**Interviewer:** The surface this antibody Fv covers is a patch of loops and neighbouring helix on the putative nuclease ybcO of Enterobacteria phage 82.

The target reads: MADLRKAARGRECQVRIPGVCNGNPETSVLAHIRLTGLCGTGTKPPDLIATIACSACHDEIDRRTHFVDAGYAKECALEGMARTQVIWLKEGVIKA

The starting Fv reads: VH: QITLKESGPTLVKPTQTLTLTCTVSGFEDDDDEIHWIRQPPGKALEWLGVINDLGITIYNAAFMSRLTITKDNSKNQVVLTMNNMDPVDTATYYCARLDEELRVLDYWGQGTLVTVSS VL: DIQMTQSPSSLSASVGDRVTITCKASQDIRKRLAWYQQKPGKAPKLLIYDASTRFTGVPDRFSGSGYGTDFTFTISSLQPEDIATYFCQQAFTLPQTFGQGTKLEIK

Co-folded model of the target and the binder:
């Protein structure tokens, strides 16, 4: 498995929360997504359950900031994860 | 009691920079956001931007090239700076608290009318 | 940006009348809609948030309903002190956006 955290650096944000996203790929990291029922109590999400996110979107989906509706932020995070996984597959970072 | 009060000049000439101060009191100084909102005469309210308790800011894209919001927690003040004022920027300017938990603008300052005219 | 379309733009009614104002969002905002009252020369006052929840101290004659894109604000029995402009606001995303307002007058 490729190092997904390293692969996420410098890439365009895939979360893209309107009004929040800063659009600066230099701030992008691999942001993990916590979903009820996919991670057992006390377990960490795998790097595959994550999205490329700029610093502003990362703060919002981790709820360090609360500028938009929480449910909407979660939807944007899930869409970001889907886009990120497609990027990983197309570039051969992961294999299905 | 939570109160907000805007202060600053009421007359500004075109091209000048507007600086308004929002003085807040009665906050527990932790979770709340301070928003700046303006209302041109006879028109709808326009959201300008927000600063949270950590100093993180988001600006309305329509104004972000000339807008700065800063915070001085030691003085309980939030400062709006808007560059290159134009007559179309004539409006009543408000600061308001957004309750993070309820996500409502529950406390507003009285507002200050800023006229941009030669 | 989410546009908030409010109607009517003005309304004249008698004391005791039921008044209804509508607000339509250009996209789904869930329940994240607020209603405000603004009297001339004064700051807005919050009346309703989350589409239907009255803010503290707001009289029972003020109510709201709706979800998604279509929202309604009602004054069940108009009082003389209700002369004001009323407007909606979405708090779903940034920038926050506001309806143009409904100017309410008493006949």
């Amino acid at each position: 498995m490729a190092d997904l955290r390293k692969a996420a650096r410098g890439r365009e944000c895939q979360v893209r929360i309107p009004g929040v996203c800063n659009g600066n790929p230099e701030t992008s990291v691999l942001a993990h997504i916590r979903l009820t029922g996919l991670c057992g109590t006390g377990t960490k999400p795998p790097d595959l359950i994550a999205t490329i996110a700029c610093s502003a979107c990362h703060d919002e989906i981790d709820r360090r900031t609360h500028f938009v509706d929480a449910g909407y932020a979660k939807e944007c995070a899930l869409e970001g994860m889907a886009r990120t996984q497609v990027i990983w597959l197309k570039e051969g970072v992961i294999k299905a | 009691q939570i109160t907000l009060k805007e202060s600053g000049p009421t007359l500004v000439k075109p091209t000048q920079t507007l600086t308004l101060t929002c003085t807040v009191s009665g906050f527990e100084d932790d979770d709340d956001e301070i928003h700046w909102i303006r209302q041109p005469p006879g028109k709808a309210l326009e959201w300008l931007g927000v600063i949270n308790d950590l100093g993180i800011t988001i600006y309305n894209a329509a104004f972000m090239s000339r807008l700065t919001i800063t915070k001085d927690n030691s003085k309980n003040q939030v400062v709006l700076t808007m560059n290159n004022m134009d007559p179309v920027d004539t409006a009543t300017y408000y600061c308001a608290r957004l309750d993070e938990e309820l996500r409502v603008l529950d406390y507003w300052g009285q507002g200050t009318l800023v006229t941009v005219s030669s | 940006d989410i546009q908030m379309t409010q109607s009517p733009s003005s309304l004249s009614a008698s004391v005791g009348d039921r008044v209804t104002i509508t607000c339509k969002a250009s996209q789904d905002i869930r329940k994240r809609l607020a209603w405000y009252q603004q009297k001339p020369g004064k700051a807005p006052k919050l009346l309703i948030y989350d589409a239907s929840t009255r803010f503290t101290g707001v009289p029972d004659r003020f109510s709201g309903s709706g979800y998604g894109t279509d929202f309604t604000f009602t004054i069940s029995s108009l009082q003389p002190e209700d002369i004001a402009t009323y407007f909606c606001q979405q708090a779903f995303t940034l920038p926050q956006t506001f309806g143009q307002g409904t100017k309410l007058e008493i006949k």

How do they meet?

Designer: Heavy-chain residues surround target F67, while the light chain reaches D69, Y72 and E75. Every structure and binding outcome here is predicted, not measured. Numbering runs sequentially along each chain.

Interviewer: The first candidate is heavy-chain E33D+N52S+E100I+R103E. E33, N52 and R103 lie against target F67; E100 hydrogen-bonds to H66, and R103 to its backbone. What happens?

Designer: Predicted binding hardly moves. D33 only grazes the target, S52 keeps F67, and I100 rests against H66. E103 forms a salt bridge with target R63 but approaches D69, so attraction and repulsion may cancel.

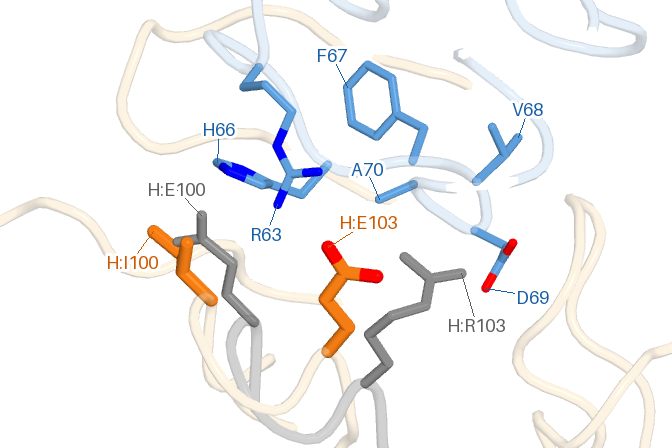
Heavy-chain E100I+R103E near target R63, H66 and D69, with old side chains gray, new ones orange and target residues blue. Only one of the repeated predictions is pictured each time, with dashes for its possible hydrogen bonds; the discussion ignores those that don't recur across predictions.

Interviewer: Suppose heavy-chain E100I+R103E comes with light-chain A91S+L94V. A91 has no stable contact, and L94 touches target G19 and F67.

Designer: Again, little predicted change. V94 keeps both partners, S91 brushes target D69, and E103 faces the same mixed charges.

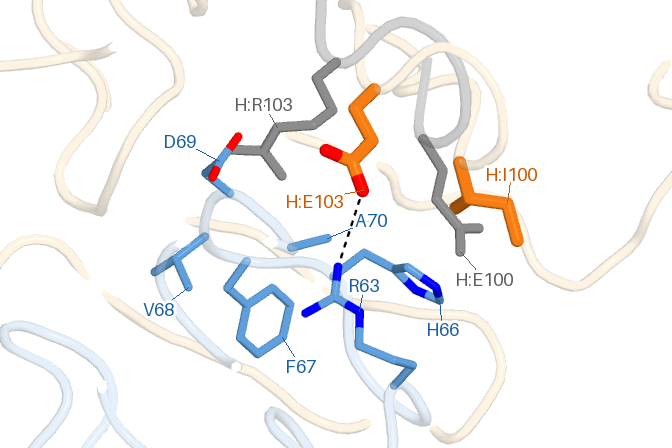
Heavy-chain E100I+R103E beside target R63, H66 and D69.

Interviewer: What about heavy-chain V50M+I56W+E100F+R103I? V50 and I56 flank target F67, and the other two bond to H66.

Designer: A large predicted loss, with no reliable placement of the binder. Crowding around F67 is possible, but no single substitution can be blamed.

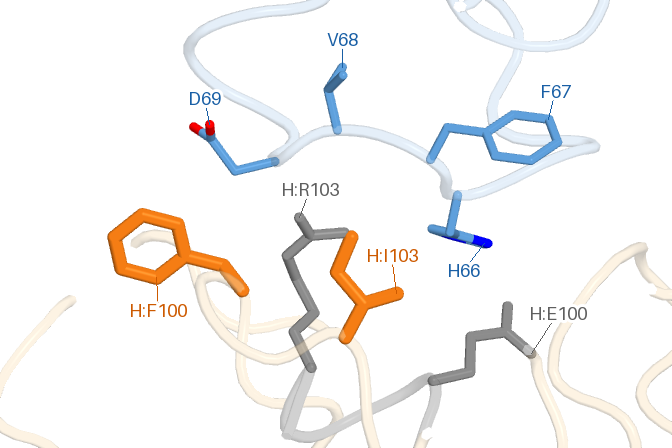
Heavy-chain E100F+R103I with target H66 through D69.

Interviewer: And heavy-chain L54Y alone, where leucine makes no lasting contact?

Designer: It is predicted to impair binding. Tyrosine finds no partner either, and heavy-chain I58 gains target G19 and V20, so the contacts don't explain the loss.

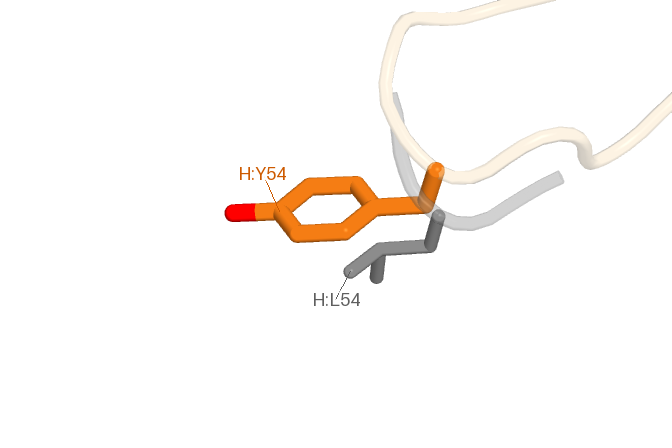
Heavy-chain L54Y, with no target residue close enough to show.

Interviewer: Take heavy-chain E33D+E100I+R103E with light-chain L94V, all at positions touching target H66 or F67.

Designer: Predicted binding stays level. V94 still meets target G19 and F67, suggesting a shorter side chain suffices. E103 sits near D69's like charge, now without a salt bridge.

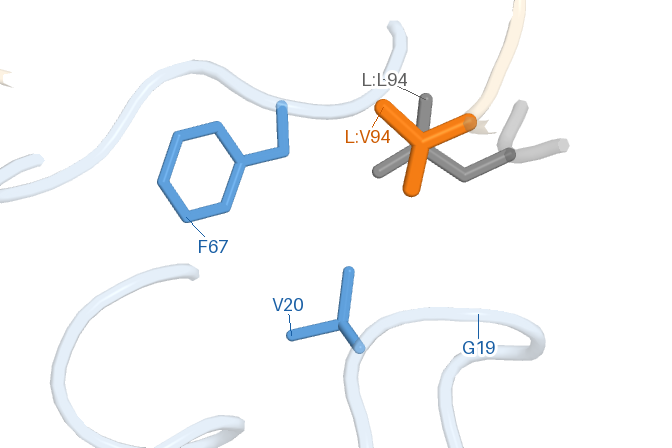
Light-chain L94V beside target G19, V20 and F67.

Interviewer: How does heavy-chain N52Y+I58T with light-chain R30N+F92W fare? N52 and I58 touch target F67, R30 pairs with E75, and F92 lies against D69 and Y72.

Designer: It is predicted to destabilize the complex severely, leaving no trustworthy pose. Perhaps the larger rings don't fit, though the charge that paired with E75 goes too.

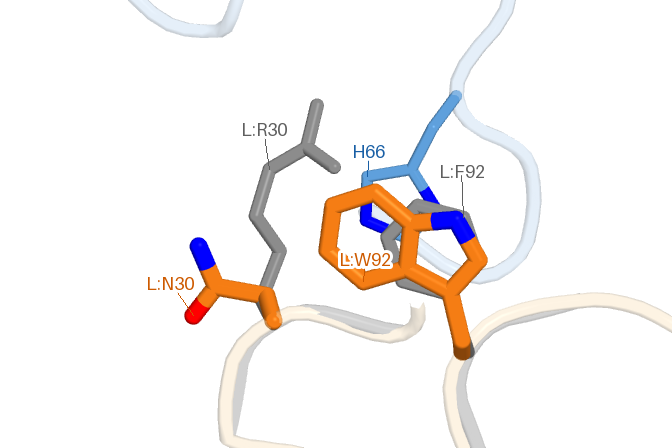
Light-chain R30N+F92W with target H66, the old binder overlaid on the new pose.

Interviewer: Then heavy-chain N52W+I58K+E100N+R103K, replacing neighbours of target F67 and H66?

Designer: That is predicted to bind far more weakly, and its pose is uncertain. Bulk or charge may suit the surroundings of F67's nonpolar ring poorly.

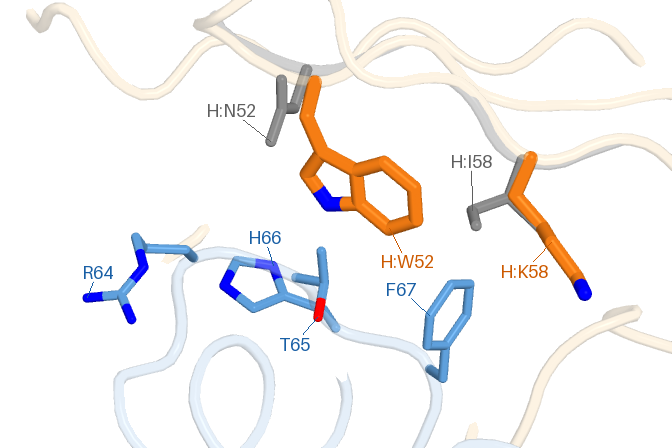
Heavy-chain N52W+I58K with target R64 through F67, the old binder overlaid on the new pose.

Interviewer: Consider heavy-chain D53N+L54Y+E100I+L102R. Only E100 has a steady partner, target H66.

Designer: A predicted gain, and this becomes the baseline. I100 trades the hydrogen bond for packing against H66; the others remain unengaged. Reduced negative charge might help, but the cause is unclear: E100I also appears in neutral candidates, and L54Y alone is unfavorable.

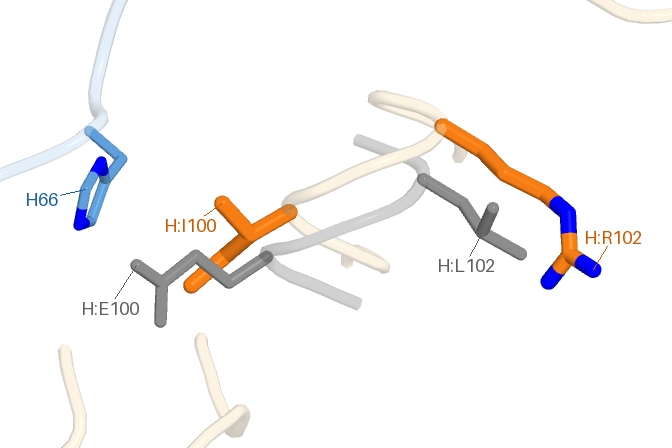
Heavy-chain E100I+L102R with target H66.

Interviewer: From there, heavy-chain E28S+E33D+I58N+R103E? E28 has no partner, E33 touches target F67, I58 touches V20 and F67, and R103 bonds to the H66 and F67 backbone.

Designer: No appreciable change is predicted. N58 hydrogen-bonds to target G19's backbone and E103 pairs with R63, possibly offsetting arginine's lost bonds and repulsion from D69.

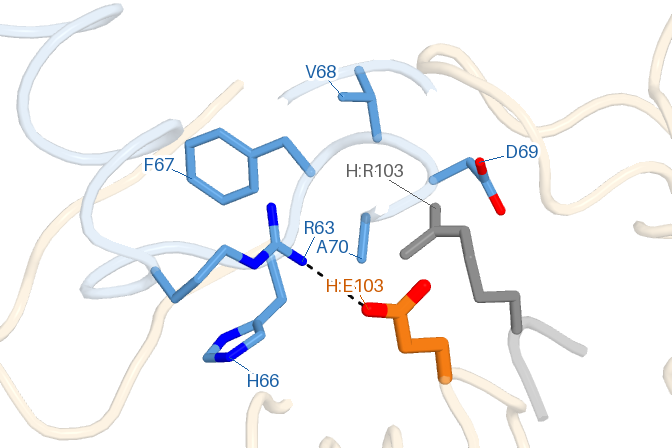
Heavy-chain R103E among target R63, H66, F67 and D69.

Interviewer: What of heavy-chain E33D+N52S with light-chain T93M+L94V? T93 bonds to target P18's backbone and touches V68 and Y72; the others touch F67.

Designer: The set is predicted to improve binding and is carried forward. M93 gives up the P18 bond but keeps V68 and Y72. S52 meets F67, V94 meets G19 and F67, D33 barely reaches the target, and heavy-chain R103 adds a bond to V68's backbone. Smaller neighbours may seat F67 better while methionine suits the nonpolar patch, but their shares can't be separated.

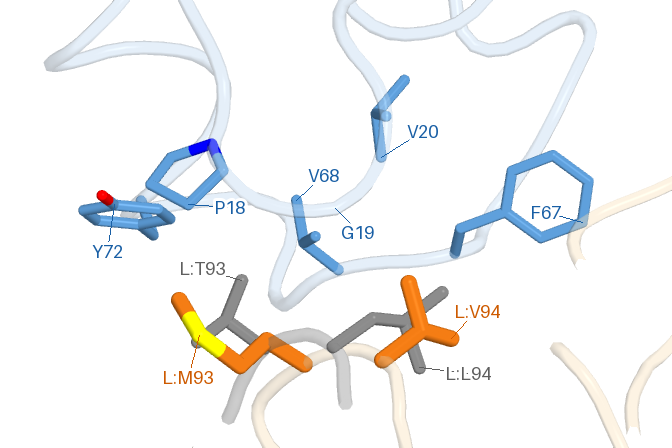
Light-chain T93M+L94V with target P18, G19, F67, V68 and Y72.

Interviewer: Light-chain K31H, where lysine has no regular contact?

Designer: Predicted binding is essentially unchanged, plausibly because histidine doesn't engage the target either.

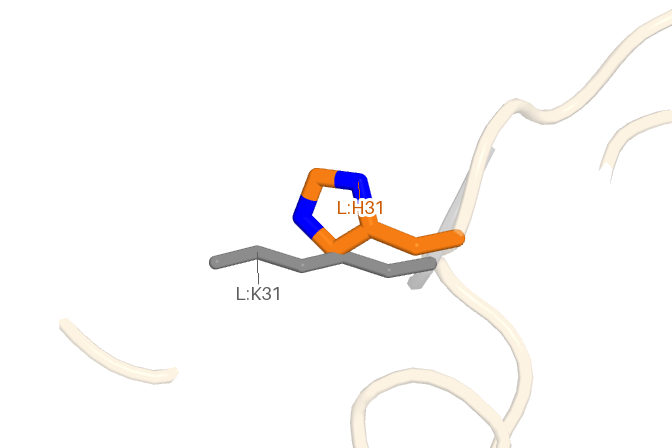
Light-chain K31H, with no target residue near enough to draw.

Interviewer: Now heavy-chain D30T+I58N+L98F+R103E. D30 and L98 lack partners, I58 touches target F67, and R103 holds the backbone from H66 to V68.

Designer: The prediction roughly matches the baseline. F98 skims target H66, while N58 and E103 bond to the backbones of G19 and A70. Those bonds may compensate for arginine's, and for heavy-chain S52 and I56 leaving F67.

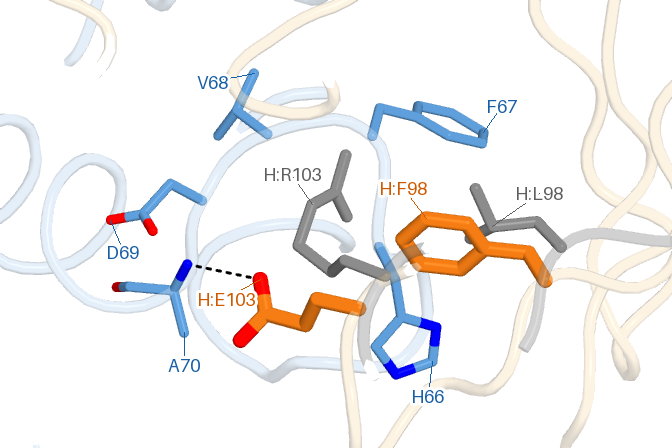
Heavy-chain L98F+R103E with target H66 through A70.

Interviewer: And heavy-chain S52N with light-chain F55Y+M93F+V94L? S52 and V94 touch target F67, M93 touches V68 and Y72, and F55 has no stable contact.

Designer: Together they are predicted to diminish binding. N52 and L94 retain F67, but F93 loses V68, and heavy-chain R103 loses its bond there. A rigid ring may fit less well, though the two reversions could also matter.

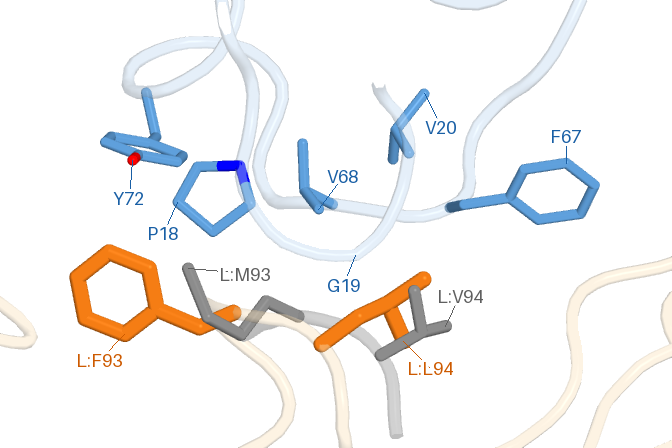
Light-chain M93F+V94L near target G19, F67, V68 and Y72.

Interviewer: What does heavy-chain R103S do alone, given arginine's bonds to the target backbone?

Designer: It brings a slight predicted loss. Serine is probably too short to reach the loop, and heavy-chain S52 also slips off target F67.

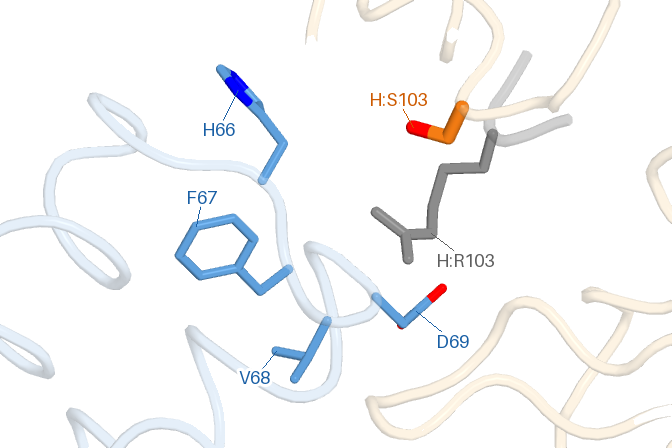
Heavy-chain R103S beside target H66 through D69.

Interviewer: And light-chain R30M, at the salt bridge with target E75?

Designer: Predicted binding holds steady. M30 merely brushes target D69, while light-chain V94 gains a backbone bond with F67. The bridge appears dispensable here.

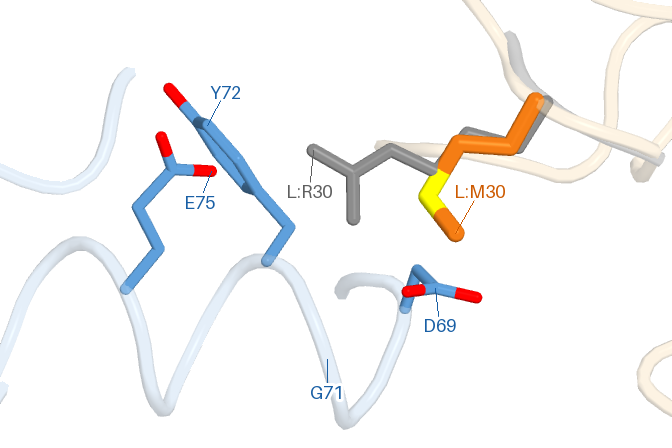
Light-chain R30M near target D69, Y72 and E75.

Interviewer: Next is heavy-chain I58N+R103M with light-chain R30F+M93I. In order, the old residues meet target F67, the H66 to V68 backbone, E75, and V68 with Y72.

Designer: This is predicted to bind more weakly. N58 adds target G19 and I93 adds P18, but M103 only skims the loop and F30 finds no partner. Heavy-chain S52 and I56 leave F67. Losses that are tolerable separately may add up.

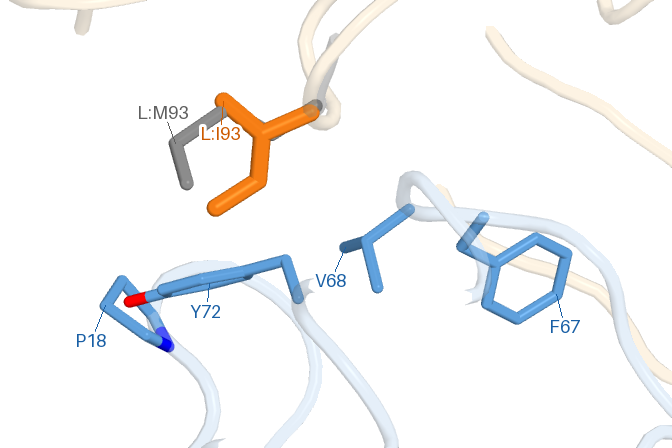
Light-chain M93I with target P18, V68 and Y72.

Interviewer: How about light-chain M93L alone, where methionine lies against target V68 and Y72?

Designer: It is predicted to boost binding slightly, making it the baseline. Leucine has the same partners; it may cover them with less flexibility to lose.

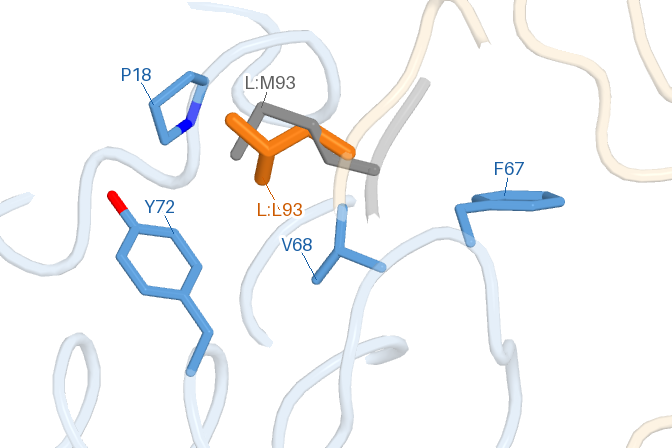
Light-chain M93L with target P18, V68 and Y72.

Interviewer: Heavy-chain E28S+D30E+Y54E+D99N changes residues without steady contacts. What follows?

Designer: Much the same predicted binding. E54 just grazes target R64 and the rest stay unengaged, probably too peripheral to matter here.

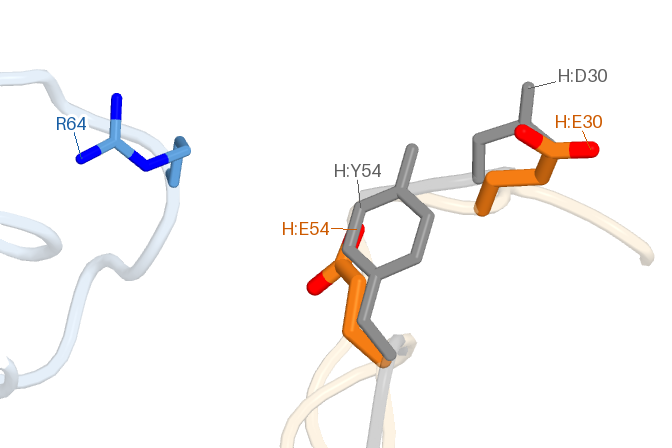
Heavy-chain D30E+Y54E with target R64.

Interviewer: And heavy-chain D31E+S52N+Y54E+I58N? Of these, only S52 and I58 touch the target, both at F67.

Designer: Neither a gain nor a loss is predicted. N52 exchanges F67 for a bond to target R64's backbone, N58 keeps F67 and bonds to G19, and the glutamates make only glancing contact. Polar gains may balance lost packing.

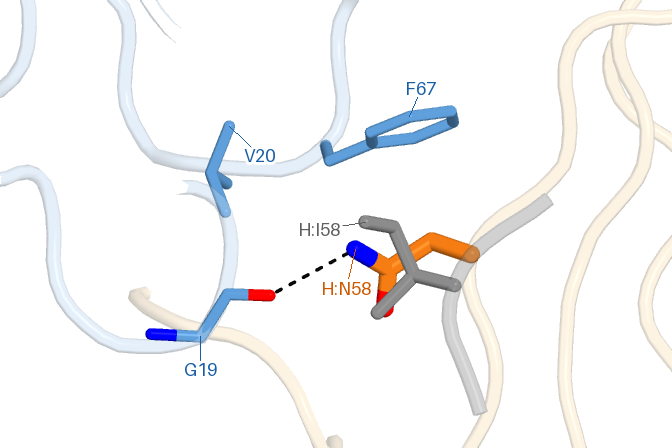
Heavy-chain I58N beside target G19, V20 and F67.

Interviewer: Which design comes out best?

Designer: The one with heavy-chain E33D+N52S+D53N+L54Y+E100I+L102R and light-chain T93L+L94V. It has a confidently modelled interface and is predicted to bind far more tightly than the start.

Its sequence is: VH: QITLKESGPTLVKPTQTLTLTCTVSGFEDDDDDIHWIRQPPGKALEWLGVISNYGITIYNAAFMSRLTITKDNSKNQVVLTMNNMDPVDTATYYCARLDIERRVLDYWGQGTLVTVSS VL: DIQMTQSPSSLSASVGDRVTITCKASQDIRKRLAWYQQKPGKAPKLLIYDASTRFTGVPDRFSGSGYGTDFTFTISSLQPEDIATYFCQQAFLVPQTFGQGTKLEIK

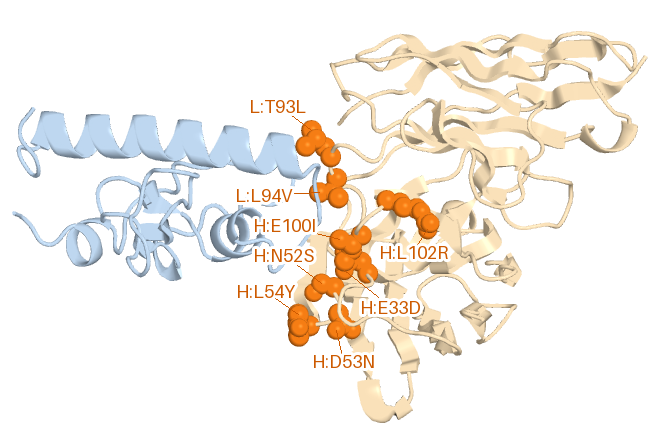
The final complex, with the target pale blue, the binder pale orange and side chains that differ from the start as orange spheres.

Interviewer: So what does this target want from a binder?

Designer: The predictions favor modest side chains around target F67: nonpolar heavy-chain V50, I56 and I58, small heavy-chain S52, and light-chain V94. Heavy-chain I100 covers target H66, though its support, like that for S52 and V94, comes only from combinations. Heavy-chain R103 reaches the loop's backbone and is slightly preferred to serine.

On the light chain, they favor leucine at 93 against target V68 and Y72. Light-chain F92 packs against target D69 and Y72, and light-chain R32 pairs with D69, although neither is varied alone. The salt bridge to E75 seems optional.

They disfavor remodelling several core contacts at once with bulky aromatics: every large predicted loss includes one at heavy-chain 52 or 56, beside target F67.